Designing a minibinder against N-(5'-phosphoribosyl)anthranilate isomerase

How does a small protein hold on to a surface that is partly greasy and partly charged? Our site on this Myxococcota enzyme mixes alanine, valine, leucine and proline with several acidic side chains and an arginine. Covering hydrocarbon is generally favorable, but pulling water away from a charge has a cost, and a binder must balance the two.

The target sequence, which may be one domain of the enzyme, is: MNRPPPALHVKICGFTRVDDVEAAVSAGADMIGLNFVSGSPRRIDVTLARALVSAARGRVEIVGVVADLDPARVAELVAEVGLDRVQLHGDELPEVIDALGPRAFKALRIGGAEDVALAARYGGDLLLVDARVPGQQGGTGVRVDPALVVELARARRVLLAGGLGPDNVAEAVRVVRPWGVDVASGVESAPGIKDERKMRVFVSEARRAAQEAARTADGADEA

Our starting binder, 65 residues long, is: VELSPEQERRVAALLAIRRREKERRGESDDDAEEVAAAVDSSARDVVARGEDFDDFLFAMLILLR

Every structure and outcome here comes from computation, and none from the bench.

At the outset, the binder's first helix lies along the target's Glu95 to Ala99, while its third helix faces the target's Ala75, Glu76, Val78 and Leu100 to Arg103. We compare each mutant with the baseline, the best design so far. The substituted residues always belong to the binder.

1. We begin with Arg20 to Ala, Phe58 to Trp and Ile62 to Tyr together, and the mutant ranks far lower. In the baseline, Arg20 forms a salt bridge with the target's Glu95, Phe58 rests against its Ala75, Val78, Leu100 and Arg103, and Ile62 meets its Ala75 and Glu76. The mutant cannot be placed reliably on the target. Losing a charge pair and crowding the third helix are both plausible causes, but we cannot separate them.

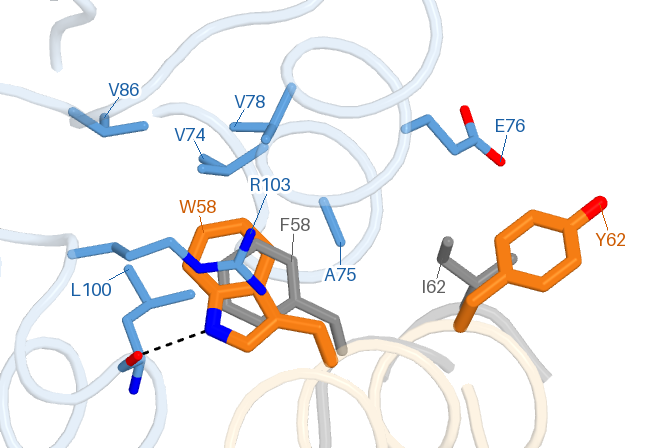
Phe58 to Trp and Ile62 to Tyr near the target's Ala75, Glu76, Val78, Leu100 and Arg103, with old side chains in gray, new ones in orange and target residues in blue. Here and below, any dashes link polar atoms that lie close in one sampled model; the text counts only contacts that most of the models share.

2. With Leu14 to Gln, predicted binding is reduced. Leucine only grazes the target's Ala99, whereas glutamine lies against it and hydrogen bonds to its backbone. Meanwhile, the binder's Arg20 loses contact with the target's Leu93. Perhaps the new bond does not repay that shift, or the cost of taking an amide out of water.

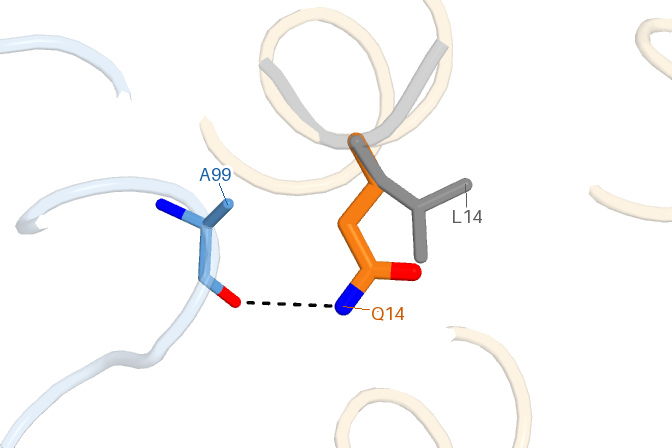
Leu14 to Gln beside the target's Ala99.

3. Arg10 to Gln ranks higher. Arginine lies against the target's Asp98 and hydrogen bonds to its backbone, while glutamine merely brushes Asp98, Ala99, Gly101 and Pro102. Across on the third helix, however, the binder's Leu61 gains contact with the target's Pro71 and Ala99. The shorter side chain may let the binder settle into better hydrophobic packing. We carry Gln10 forward.

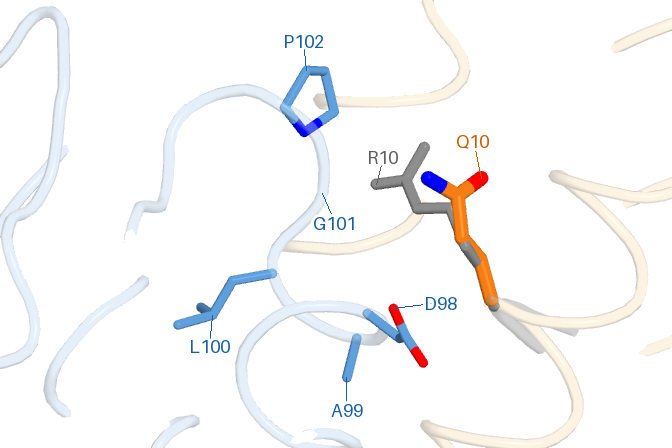
Arg10 to Gln beside the target's stretch from Asp98 to Pro102.

4. Combine Leu14 to Pro, Arg20 to Met and Phe58 to Leu, and computed binding goes down. Pro14 touches the target's Ala99 more fully than leucine does, and Leu58 keeps the partners of phenylalanine. Met20, though, loses the salt bridge to the target's Glu95 and scarcely reaches Leu93. That loss is one suspect, as are a proline within a helix and a smaller side chain at 58.

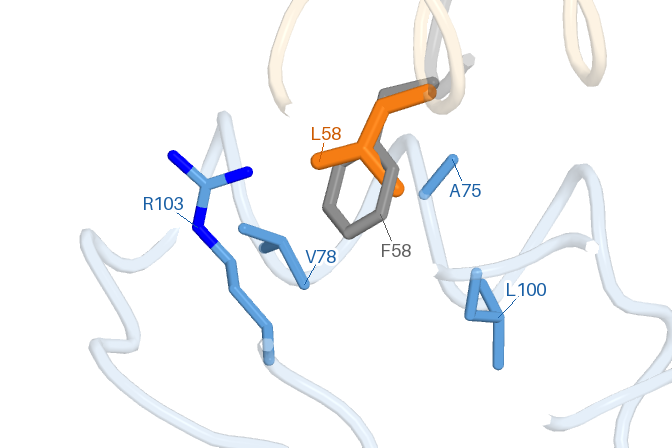
Phe58 to Leu among the target's Ala75, Val78, Leu100 and Arg103.

5. Leu57 to Tyr is expected to hurt badly. The leucine, on the third helix, lightly skims the target from Asp98 to Gly101, and with tyrosine no dependable complex emerges. Light contact need not mean spare room: a large, rigid ring may simply not fit here.

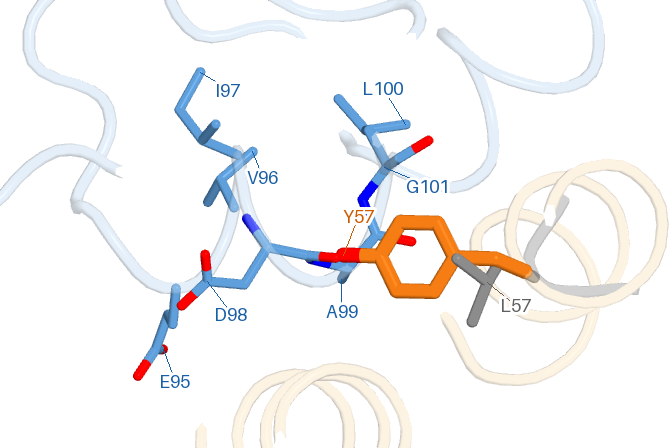
Leu57 to Tyr, with the mutant laid onto the earlier design's pose, near the target's Glu95 to Gly101.

6. Arg65 to Tyr is far inferior by the score. At the binder's tail, arginine lies on the target's Ala72 and makes a salt bridge with Glu76. Tyrosine instead lies across Asp70, Pro71 and Ala72. It touches plenty of surface, but that apparently cannot replace the charge pair.

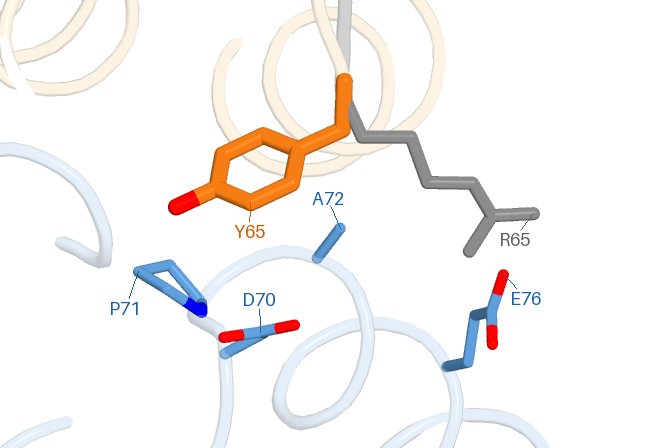
Arg65 to Tyr near the target's Asp70, Pro71, Ala72 and Glu76.

7. For Ile17 to Ala, predicted binding is sharply reduced. Isoleucine reaches from the first helix to the target's Pro71, Glu95 and Val96, and the alanine mutant has no trustworthy docked position. A lone methyl group probably leaves this largely hydrophobic spot unfilled.

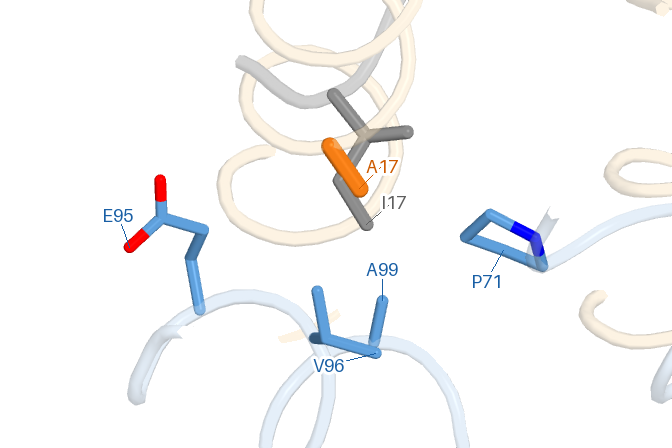
Ile17 to Ala facing the target's Pro71, Glu95, Val96 and Ala99.

8. The mutant with Arg20 to Gln ranks lower. Glutamine hydrogen bonds to the target's Glu95, but gives up both the salt bridge and the contact with Leu93. Arginine seems to do two jobs here, offering its long stem to the leucine and its charged tip to the glutamate.

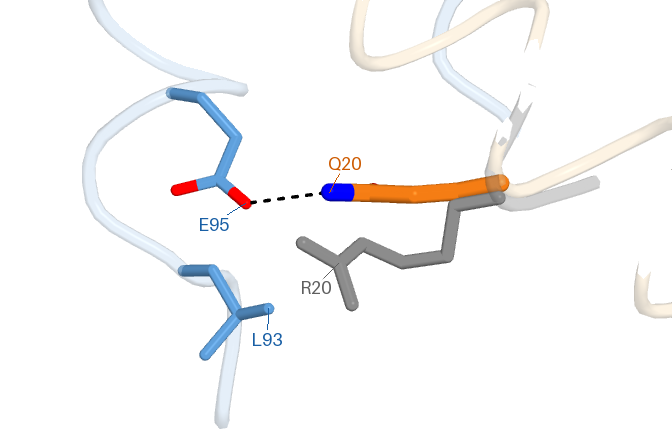
Arg20 to Gln beside the target's Leu93 and Glu95.

9. Computed binding goes down with Ile62 to Leu. Both isomers contact the target's Ala75 and Glu76, so the local partners do not explain it. Elsewhere, the binder's Ile17 loses the target's Val96, and its Leu61 loses Pro71. Moving a branch in the side chain may alter how both helices sit.

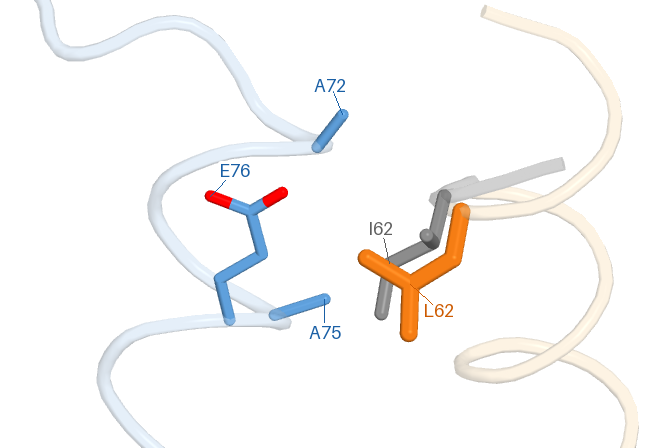
Ile62 to Leu near the target's Ala72, Ala75 and Glu76.

10. With Glu21 to Gln, predicted binding is improved. Glutamate puts a negative charge close to the target's Asp70. Glutamine is nearly the same shape but neutral, and it hydrogen bonds to that aspartate. A likely repulsion gives way to an attraction, and Gln21 joins Gln10 in the baseline.

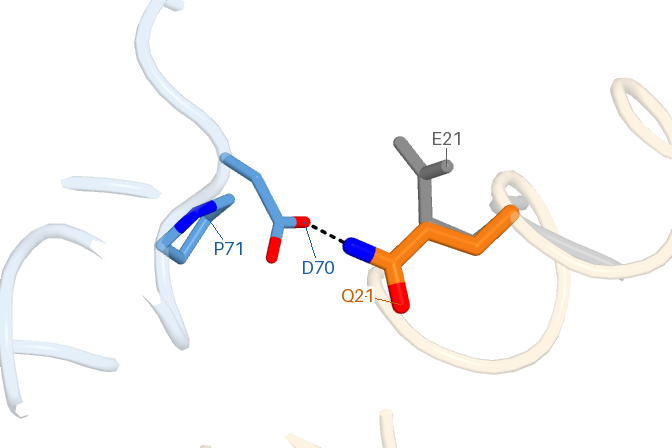
Glu21 to Gln beside the target's Asp70 and Pro71.

11. Arg20 to Pro is expected to hurt a great deal. The contacts with the target's Leu93 and Glu95 disappear, and proline finds no lasting partner, although the binder's Ile17 picks up Ala99. Proline also lacks the backbone hydrogen a helix uses, so distortion may compound the lost salt bridge.

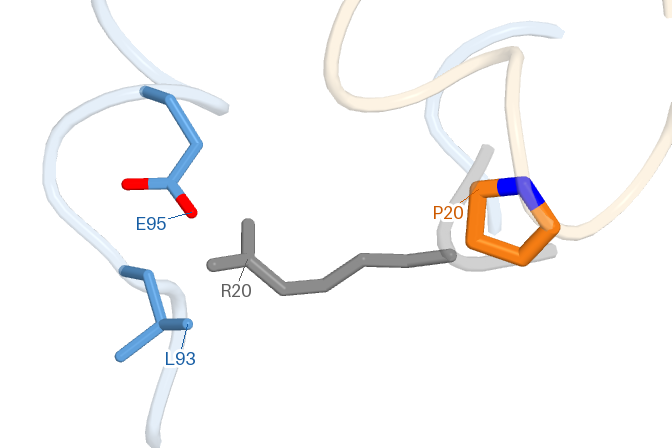
Arg20 to Pro near the target's Leu93 and Glu95.

12. Asp54 to Thr leaves predicted binding essentially unchanged. Aspartate leans on the target's Pro102, and threonine on its neighbor Arg103. One loop contact seems about as useful as the other, and the baseline keeps Asp54.

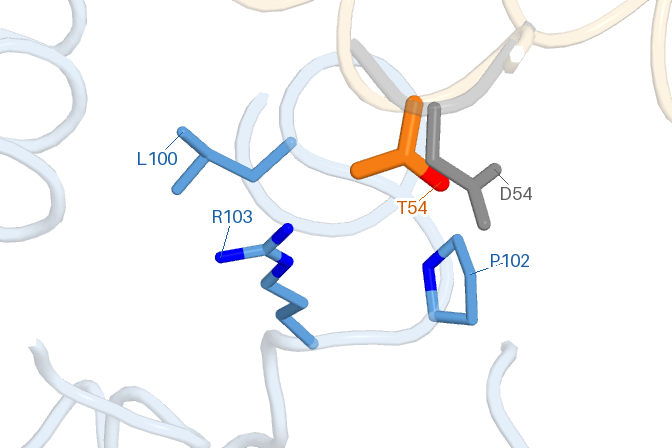
Asp54 to Thr near the target's Leu100, Pro102 and Arg103.

13. Ala13 to Gly, Ile17 to Val and Gln21 to Ser together rank about level with the baseline. Gly13 loosens its contact with the target's Glu95, Asp98 and Ala99, Ser21 loses the hydrogen bond to Asp70, and Val17 retains the partners of isoleucine. The binder's Leu14 and Ala16 gain contact with the target's Ala99 and Glu95 respectively, which may compensate. The result also suggests that removing the charge at 21 matters more than the hydrogen bond, although this combination cannot prove it. We keep none of these substitutions.

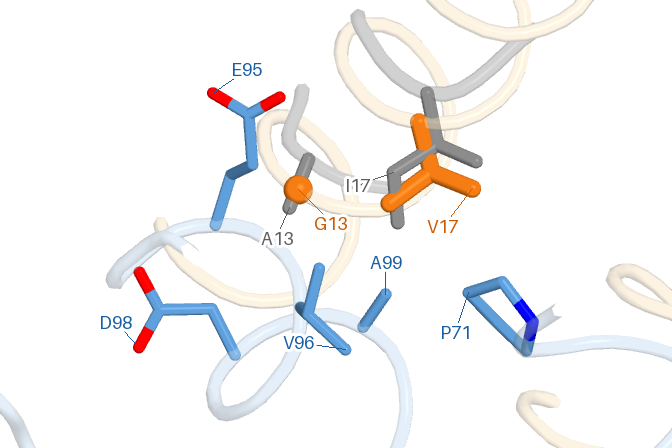
Ile17 to Val and Ala13 to Gly facing the target's Pro71, Glu95, Val96, Asp98 and Ala99.

14. On making Arg65 to Trp, we see computed binding go down steeply. Like tyrosine, tryptophan moves onto the target's Asp70, Pro71 and Ala72, and it even hydrogen bonds to Asp70. Both aromatics abandon Glu76, which strengthens the inference that the salt bridge is what counts.

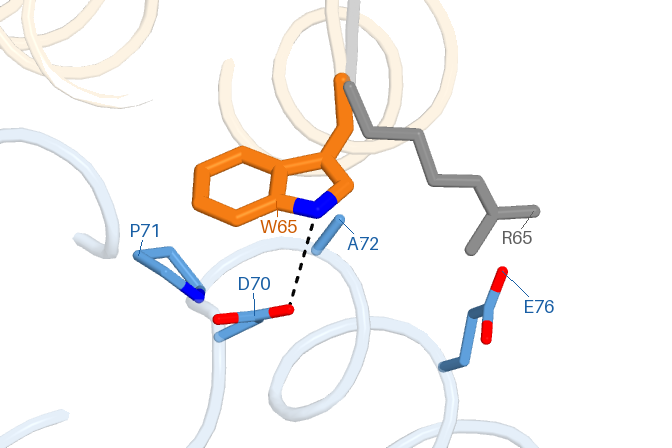
Arg65 to Trp near the target's Asp70, Pro71, Ala72 and Glu76.

15. The mutant with Arg9 to Lys, Asp54 to Thr and Leu57 to Ile is superior by the score. Where Arg9 hardly reaches the target's Asp98, lysine lies against it and forms a salt bridge. Thr54 again trades Pro102 for Arg103, and Ile57 just brushes Ala99. The binder's Gln10 gains a hydrogen bond to the target's Ala99 backbone and contact with Gly101, while its Leu61 loses Ala99 and Leu100. Since Thr54 alone makes little difference, the gain probably involves the other substitutions, but neither is tested singly. All three are kept.

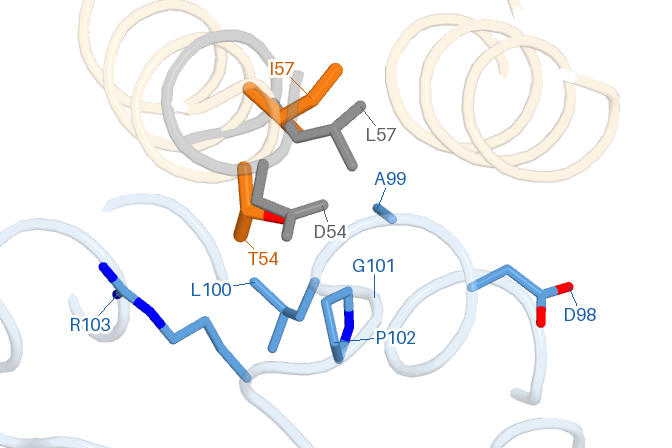
Asp54 to Thr and Leu57 to Ile along the target's Asp98 to Arg103.

That mutant is our best design overall. It carries Arg9 to Lys, Arg10 to Gln, Glu21 to Gln, Asp54 to Thr and Leu57 to Ile, ranks far higher than the start, and has a confidently predicted interface.

Its sequence is: VELSPEQEKQVAALLAIRRRQKERRGESDDDAEEVAAAVDSSARDVVARGEDFTDFIFAMLILLR

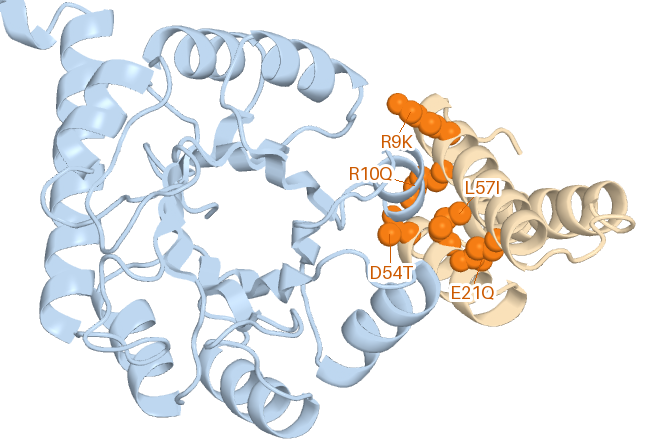
The whole final complex, with the target in pale blue, the binder in pale orange and side chains that differ from the start as orange spheres.

So what does this target want? The predictions favor a closely fitted hydrophobic center. The binder's Ile17 covers the target's Pro71 and Val96, with valine tolerated in one combination. On the third helix, Phe58 meets the target's Ala75, Val78 and Leu100, Leu61 meets Pro71, and position 62, over Ala75, prefers isoleucine to leucine.

Around that center, they favor complementary charges. The binder's Arg20 pairs with the target's Glu95 and its Arg65 with Glu76, and every mutant replacing either ranks lower. Lys9 with the target's Asp98, and Asp55 with its Arg103, fit the same pattern, though neither pair is tested alone. Neutral glutamine suits binder positions 10 and 21, and position 54 accepts aspartate or threonine.

The predictions argue against an acid facing the target's Asp70, and against alanine at binder position 17, glutamine at 14, proline at 20, tyrosine at 57 and aromatics at 65. An added hydrogen bond is not expected to help if it comes at the price of a salt bridge or good packing.